User: The target is a type III toxin-antitoxin system ToxN/AbiQ family toxin from Alkaliphilus oremlandii.

Target sequence: MRLVIQSELGFFLTHFFMGRETMDKLKFYEINTNYIQYLKKYDHRVPNIDYKEHNKFLCGVVLDVNGNKYYAPVSSLCKEQQTNFIIKNNKGKSIASLRLSFMLPVPDRVLTIKNFKDEDYKYRRLLMEELKYLVFCQENGQ

Starting nanobody, numbered sequentially along the chain: QVQLQESGGGLVQAGGSLRLSCAASGSISSFNSVGWYRQAPGKQREFVAISINGVTKAAGSVKGRFTISRDNAKNTVYLQMNSLEPEDTAVYYCNVEKDFGTYWGQGTQVTVSA

This is the structural model for those sequences.
């Protein structure tokens, strides 16, 4: 069955807390590594893992609460779970997920828009597919 | 690893209230998300309520009746269930996500009689 019953919570968090008509187009970001190491010292909710792996980039803005913008990691894990927004390719295969449980509120100044052109061809195409799907879902309320 | 144990389930009359508790082996202040899910016989497990980074949400079917909360001093997650209906009969599970891991409790039975 290829009807995608996306996590109601994942879609809901994006729309409920950002307001219906104020969401900017989703983008992928890298976070300043010194900043994330600083956060780990003071915020135990920041995952205790190495963000240096290039698979630990963020997608946002997924939630905006009174100007506090939240960004969620993109992961190759495709486990169906209410807090995972599953990312699919154009053939309906699950290829990644947006892990909403691990969203972080961070200021814009510590983020850099992820540049796909610096990645090898295979990875760049994967990133383009993932972002295309997420933007499509954002624009169509899915 | 996080170990979770639910308690507080039982038999209650429709219209009644019940508070479920979830005790955790790690500090709940470090959890990325805490949540409650339920599964009735013959049905898929369904979302009930969640708290992510202090922001809470309940499923539409329980909105206004069920409230998730945390008590950091007691290291316990709660689900306050009010105005219970027979349709709320299910096994209720505590769920936690921490450090990209996902953890489940064993569940506690809630039965709502007419």
């Amino acid at each position: 069955m290829r009807l995608v019953i996306q996590s109601e919570l994942g879609f809901f968090l994006t729309h409920f807390f950002m307001g219906r008509e104020t969401m900017d187009k989703l983008k992928f970001y890298e976070i300043n590594t010194n900043y994330i190491q600083y956060l780990k010292k003071y915020d135990h909710r920041v995952p205790n893992i190495d963000y240096k792996e290039h698979n630990k980039f963020l997608c946002g803005v997924v939630l905006d609460v009174n100007g506090n913008k939240y960004y969620a990691p993109v992961s190759s894990l495709c486990k169906e779970q209410q807090t995972n927004f599953i990312i699919k390719n154009n053939k309906g295969k699950s290829i990644a997920s947006l892990r909403l449980s691990f969203m972080l509120p961070v200021p814009d100044r510590v983020l850099t828009i992820k540049n796909f052109k610096d990645e090898d061809y295979k990875y760049r195409r994967l990133l383009m597919e993932e972002l295309k799907y997420l933007v499509f879902c954002q624009e169509n309320g899915q | 690893q996080v170990q979770l144990q639910e308690s507080g389930g039982g038999l209650v009359q429709a219209g009644g209230s019940l508070r479920l508790s979830c005790a955790a082996s790690g500090s709940i202040s470090s959890f990325n998300s805490v949540g409650w899910y339920r599964q009735a016989p013959g049905k898929q497990r369904e979302f009930v309520a969640i708290s992510i980074n202090g922001v809470t949400k309940a499923a539409g079917s329980v909105k206004g009746r069920f409230t998730i909360s945390r008590d950091n001093a007691k290291n316990t997650v709660y689900l306050q269930m009010n105005s219970l209906e027979p349709e709320d009969t299910a096994v209720y599970y505590c769920n936690v996500e921490k450090d990209f891991g996902t953890y489940w409790g064993q569940g506690t039975q809630v039965t709502v009689s007419a």

Advisor: All structures here are computed models, and the binding outcomes are predictions drawn from them, not measurements.

User: The first variant makes two binder swaps, F31Y in CDR1 and I50K in CDR2. Phe31 grazes target Arg45, and Ile50 grazes target Thr83. Should I worry about binding?

Advisor: Yes, it is predicted to worsen sharply, and no reliable complex forms. Such light contacts don't explain the loss. The starting sequence remains the working design.

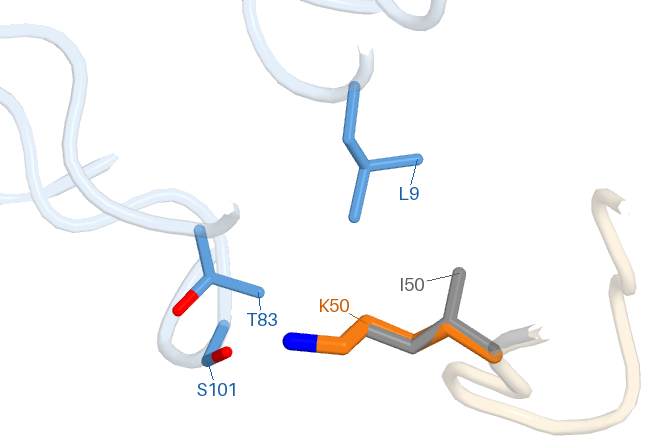
I50K with target Leu9, Thr83 and Ser101, with the old side chain gray, the new one orange and target residues blue. These views use one predicted model apiece and draw its polar contacts as dashes; only those that persist from model to model count as bonds in the text.

User: How do S29D, N53L and E97D alter the interaction? Ser29 brushes target Arg45, while Asn53 hydrogen-bonds to it and rests on target Tyr70. In CDR3, Glu97 hydrogen-bonds to target Gln81, Thr83 and Ser101 and forms a salt bridge with target Arg99.

Advisor: The predicted interaction is enhanced, and this becomes the working design. The binder shifts: Asp29's backbone bonds to target Arg45, and Leu53 settles against target Leu9 and Met103. Asp97 keeps the whole polar network and also touches target Phe102. Elsewhere, binder Asn32 and Tyr37 gain bonds to the target backbone, and Val55 meets target Gln6. Pairing leucine with greasy neighbors while keeping the acid plausibly helps, though no single swap can be credited.

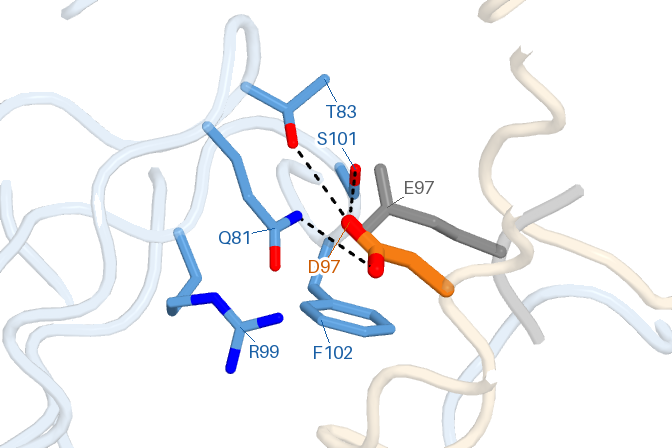
E97D with target Gln81, Thr83, Arg99, Ser101 and Phe102.

User: Would V55N with D99L disrupt binding? Val55 lies against target Gln6 and Leu9. Asp99 touches target Pro47 and Asn48, hydrogen-bonding to the latter's backbone.

Advisor: Yes, modeled binding is badly disrupted, so both are dropped. The binder docks differently, with Leu99 against target Phe16 and Phe85 and its backbone bonded to target Arg20 and Gln142. Asn55 only skims target Gly10. Losing a nonpolar contact and a hydrogen bond may undermine the earlier pose.

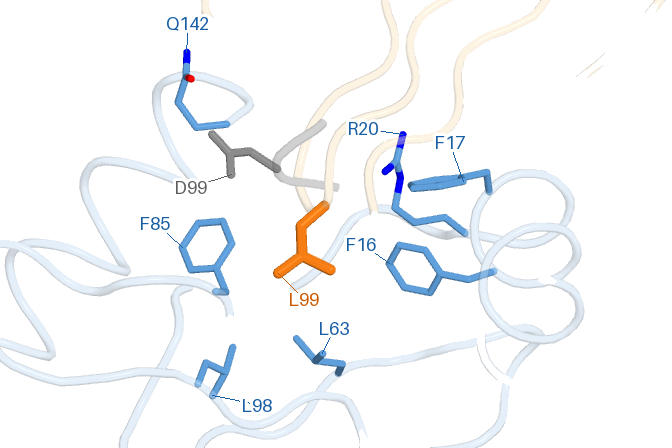
D99L with target Phe16, Arg20, Phe85 and Gln142.

User: Binder Ser30 sits against target His44. How does S30P affect the thermodynamic favorability of binding?

Advisor: It is predicted to fall steeply, with no dependable pose. Proline restricts the backbone and lacks an amide hydrogen, so it may distort CDR1. Ser30 stays.

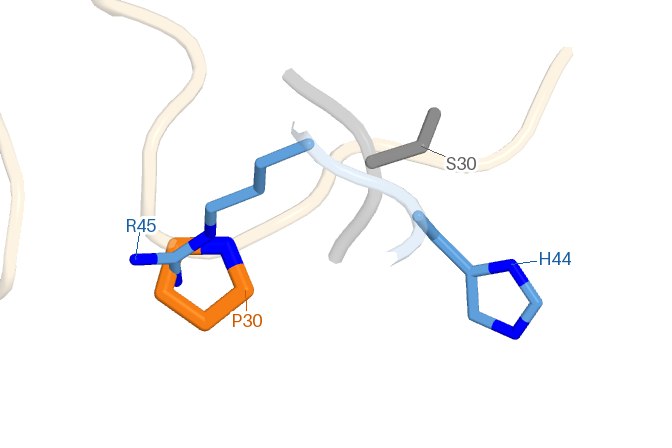
S30P with target His44 and Arg45.

User: Which way does affinity move with D29Y, K57R and D99G? Asp29's backbone bonds to target Arg45, Lys57 grazes target Leu13 and Thr14, and Asp99 holds target Asn48.

Advisor: Far downward in the prediction, so none is kept. The model cannot place the binder with confidence. Glycine cannot supply Asp99's side-chain bond, but the other swaps may contribute too.

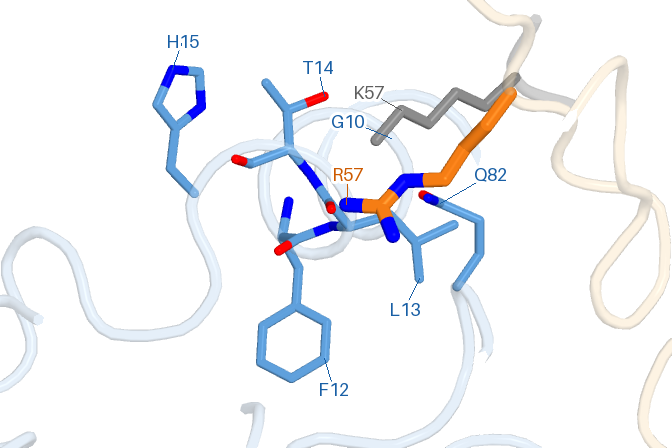
K57R with target Leu13, Thr14 and Gln82.

User: Might G54Y and D99E wreck binding? Gly54 has no consistent target contact, and Asp99 sits by target Pro47 and Asn48.

Advisor: Yes, predicted binding is much worse, without a settled pose, and the working design stands. Glutamate keeps the charge but may overreach, or tyrosine may strain a CDR2 turn that needs glycine.

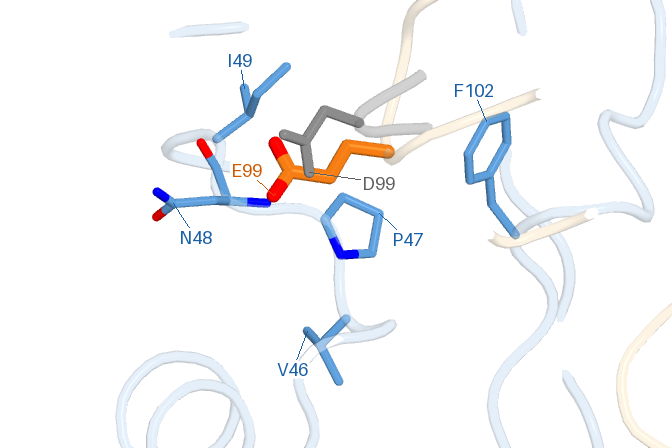
D99E with target Pro47, Asn48 and Ile49.

User: State how S33L, K57Y and F100Y alter the interaction. Ser33 hydrogen-bonds to target Ser101, and Lys57 skims target Leu13 and Thr14. Phe100 nestles among target Pro47, Ile49, Tyr51, Lys56, Pro73 and Phe102, its backbone bonded to target Arg99.

Advisor: The modeled interaction is greatly diminished, with no credible complex, and all three are discarded. A hydroxyl may fit poorly in Phe100's largely nonpolar pocket, and leucine cannot make Ser33's bond.

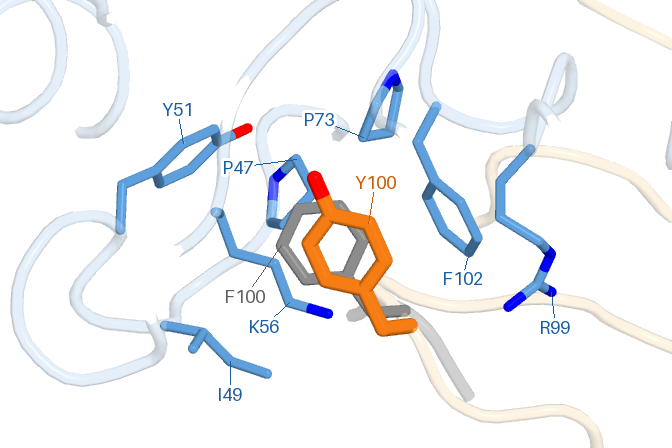
F100Y with target Pro47, Ile49, Tyr51, Lys56, Pro73 and Phe102.

User: Would F100Y disrupt binding alongside L53T and G54R? Phe100 fills that pocket, Leu53 leans on target Leu9 and Met103, and Gly54 has no regular partner.

Advisor: Yes, severely, according to the prediction, so nothing carries forward. No trustworthy pose emerges. Tyrosine is again suspect, but threonine would also cover less of the nonpolar patch than Leu53 does.

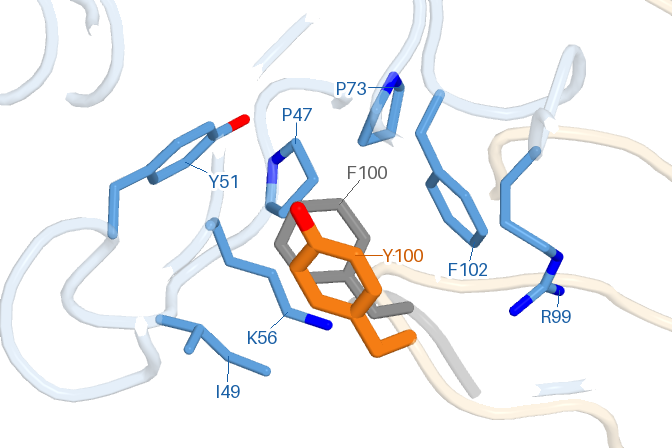
F100Y with target Pro47, Ile49, Pro73, Arg99 and Phe102.

User: How do D29A and K98L affect the favorability of binding? Asp29 bonds to target Arg45 through its backbone, and Lys98 lightly touches target His44 and Phe102.

Advisor: Computed favorability drops a long way and the pose becomes uncertain, so both are rejected. Alanine could still make a backbone bond, so these contacts offer little explanation. Losing an acid near target Arg45 is one possibility.

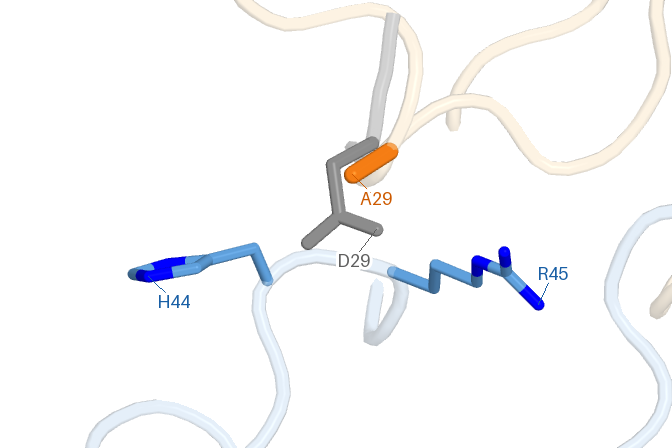
D29A with target His44 and Arg45.

User: Where does affinity go with D99L alone? Asp99 still touches target Pro47 and bonds to the backbone of target Asn48.

Advisor: Steeply downward, as modeled, with no convincing pose. This swap therefore needs no help from V55N to do harm. With glycine and glutamate also appearing in failed variants, aspartate's particular reach and polarity may matter. It stays.

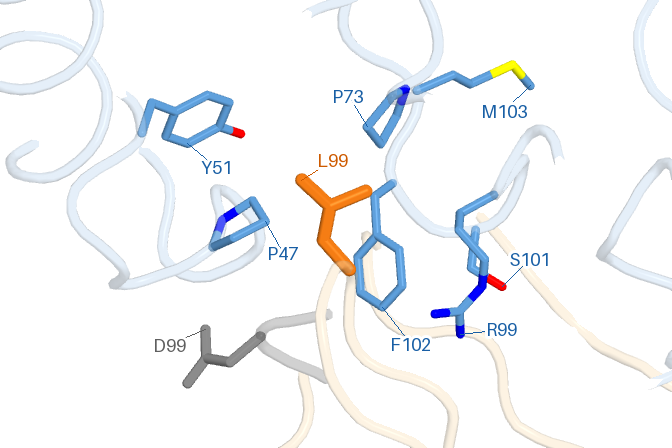
D99L with target Pro47, Tyr51, Arg99 and Phe102.

User: Binder Thr102, in CDR3, hydrogen-bonds to target Gln81. Should I worry about T102S?

Advisor: No, it is predicted to enhance binding, and it joins the working design. Ser102 keeps the bond, and framework Tyr37 now rests against target Gln81 too. Removing a methyl group may let that glutamine nestle closer.

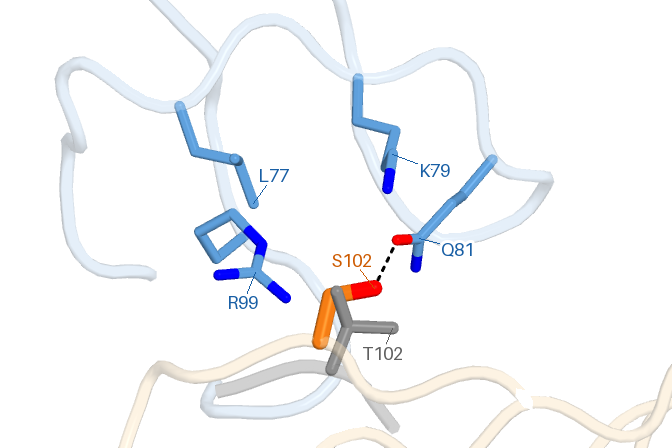
T102S with target Leu77, Lys79, Gln81 and Arg99.

User: How do I52T and K57T change the interaction? Ile52 presses on target Ser101, and Lys57 now hydrogen-bonds to target Thr14.

Advisor: It is enhanced in the model, and both swaps are carried forward. Thr52 lies against target Leu13, and Thr57 against target Thr14. Binder Ile50 moves from target Thr83 to Gln82, and Ser102's backbone bonds to target Lys79. Binder Asn32 and Ser33 lose their bonds to target Ser101. Shorter side chains may seat CDR2 better against the target helix, outweighing those losses.

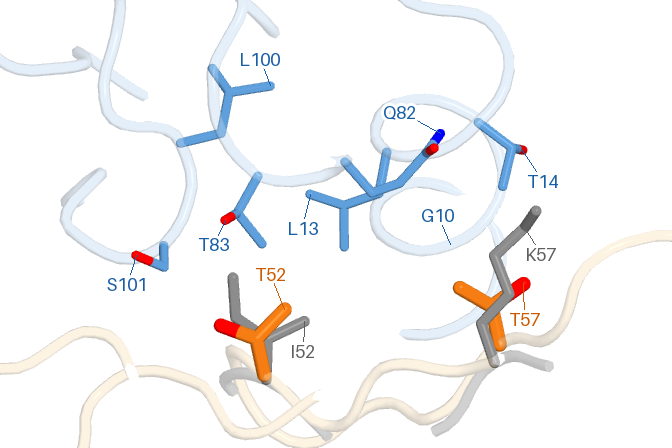
I52T and K57T with target Leu13, Thr14, Gln82 and Ser101.

User: Would D97Y with F100V disrupt binding? Asp97 ties together target Gln81, Thr83, Arg99 and Ser101, while Phe100 occupies the pocket by target Pro47, Ile49 and Pro73.

Advisor: Yes, predicted binding is heavily disrupted and no reliable pose remains, so neither is adopted. Tyrosine cannot form the salt bridge, and valine probably leaves much of the pocket empty.

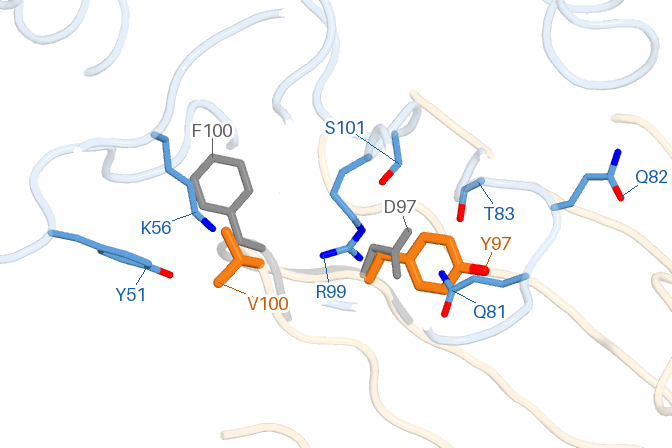
F100V and D97Y with target Tyr51, Lys56, Gln81, Thr83, Arg99 and Ser101.

User: Binder Ser33 now only brushes target Thr83 and Ser101. What does S33P do to the favorability of binding?

Advisor: It is expected to plunge, and the model finds no firm placement. With so little contact to lose, a distorted backbone beside binder Asn32 seems the likelier cause. Ser33 is retained.

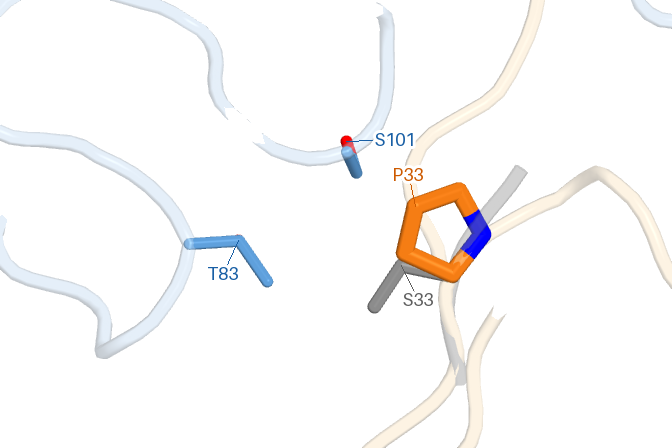
S33P with target Thr83 and Ser101.

User: Which direction does affinity move with N32I, S33G and D97I? Asn32 bonds to the backbone of target Arg45 and touches target Ser101 and Phe102. Ser33 grazes target Thr83 and Ser101, and Asp97 holds its polar network.

Advisor: Sharply downward by prediction, with no believable complex, so the working design is unchanged. Isoleucine side chains cannot hydrogen-bond, which would probably leave several polar target groups without partners.

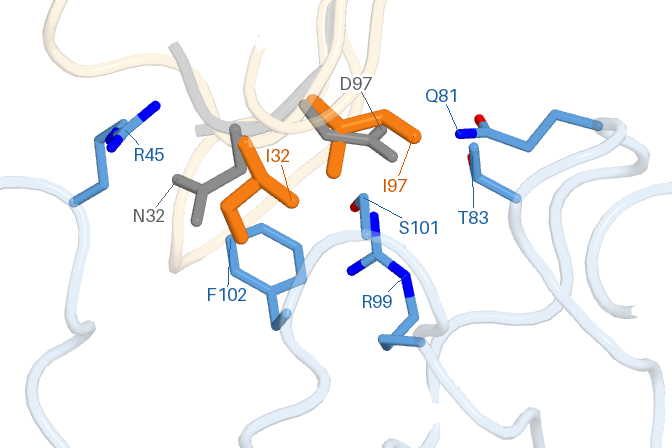
D97I and N32I with target Arg45, Gln81, Thr83, Arg99 and Ser101.

User: Should F31Y, F100I and G101F worry me? Phe31 skims target Arg45, Phe100 fills its pocket, and the backbones of Phe100 and Gly101 both bond to target Arg99.

Advisor: Yes, binding is predicted to be far worse, with no dependable pose, and all are set aside. Isoleucine may fill the pocket poorly, and a ring at 101 may crowd the loop. F31Y also appeared in an earlier failure, so the cause stays unresolved.

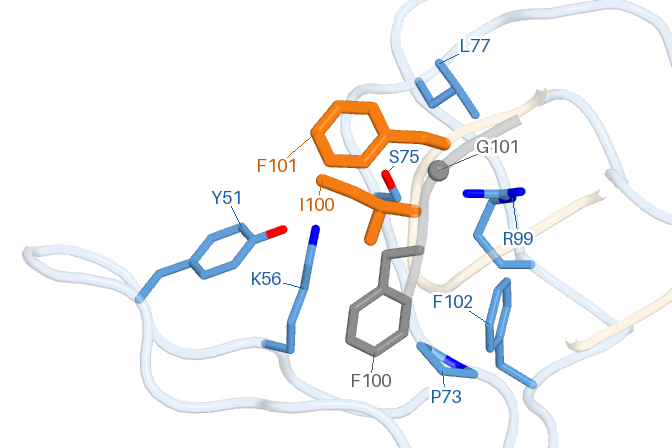
F100I and G101F with target Tyr51, Lys56, Pro73, Arg99 and Phe102.

User: Which design is best overall, and what does this target want?

Advisor: The best is the working design, carrying S29D, I52T, N53L, K57T, E97D and T102S. Its modeled interface is confident, and it is predicted to bind far better than the start.

Final sequence: QVQLQESGGGLVQAGGSLRLSCAASGSIDSFNSVGWYRQAPGKQREFVAISTLGVTTAAGSVKGRFTISRDNAKNTVYLQMNSLEPEDTAVYYCNVDKDFGSYWGQGTQVTVSA

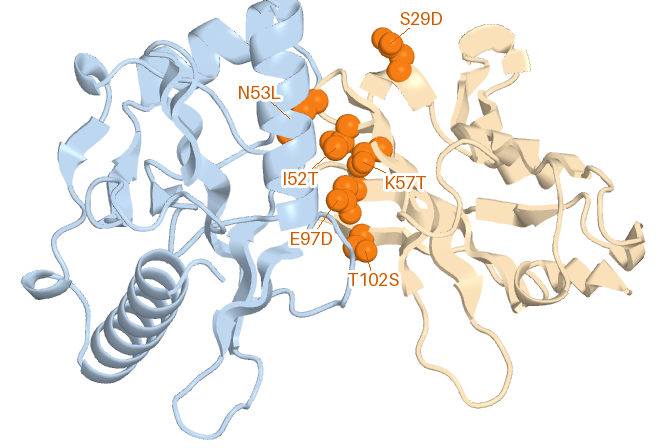
The whole final complex, with the target pale blue, the binder pale orange and side chains that differ from the start as orange spheres.

The predictions favor a CDR3 with a short acid at 97, facing target Arg99, Gln81, Thr83 and Ser101, and phenylalanine at 100 in the pocket of target Pro47, Ile49, Lys56, Pro73 and Phe102. Binder Gly101 adds a backbone bond to target Arg99, and a small hydroxyl side chain at 102 suits target Gln81.

In CDR1, they favor polar side chains: Asp29 ends up bonded to target His44, and Asn32 to the backbone of target Arg45. In CDR2, Ile50, Leu53, Val55 and compact threonines at 52 and 57 cover the target helix from Gln6 to Thr14. Framework Tyr37 and Phe47 hold target Gln81 and Gln82 between them.

The clearest swaps to avoid are proline at binder positions 30 or 33 and leucine at 99, although Asp99 shows no steady contact in the final model. Replacing Phe100 or Gly54, or removing the acid at 29 or 97, also looks unfavorable, but those swaps were only tried in combination with others.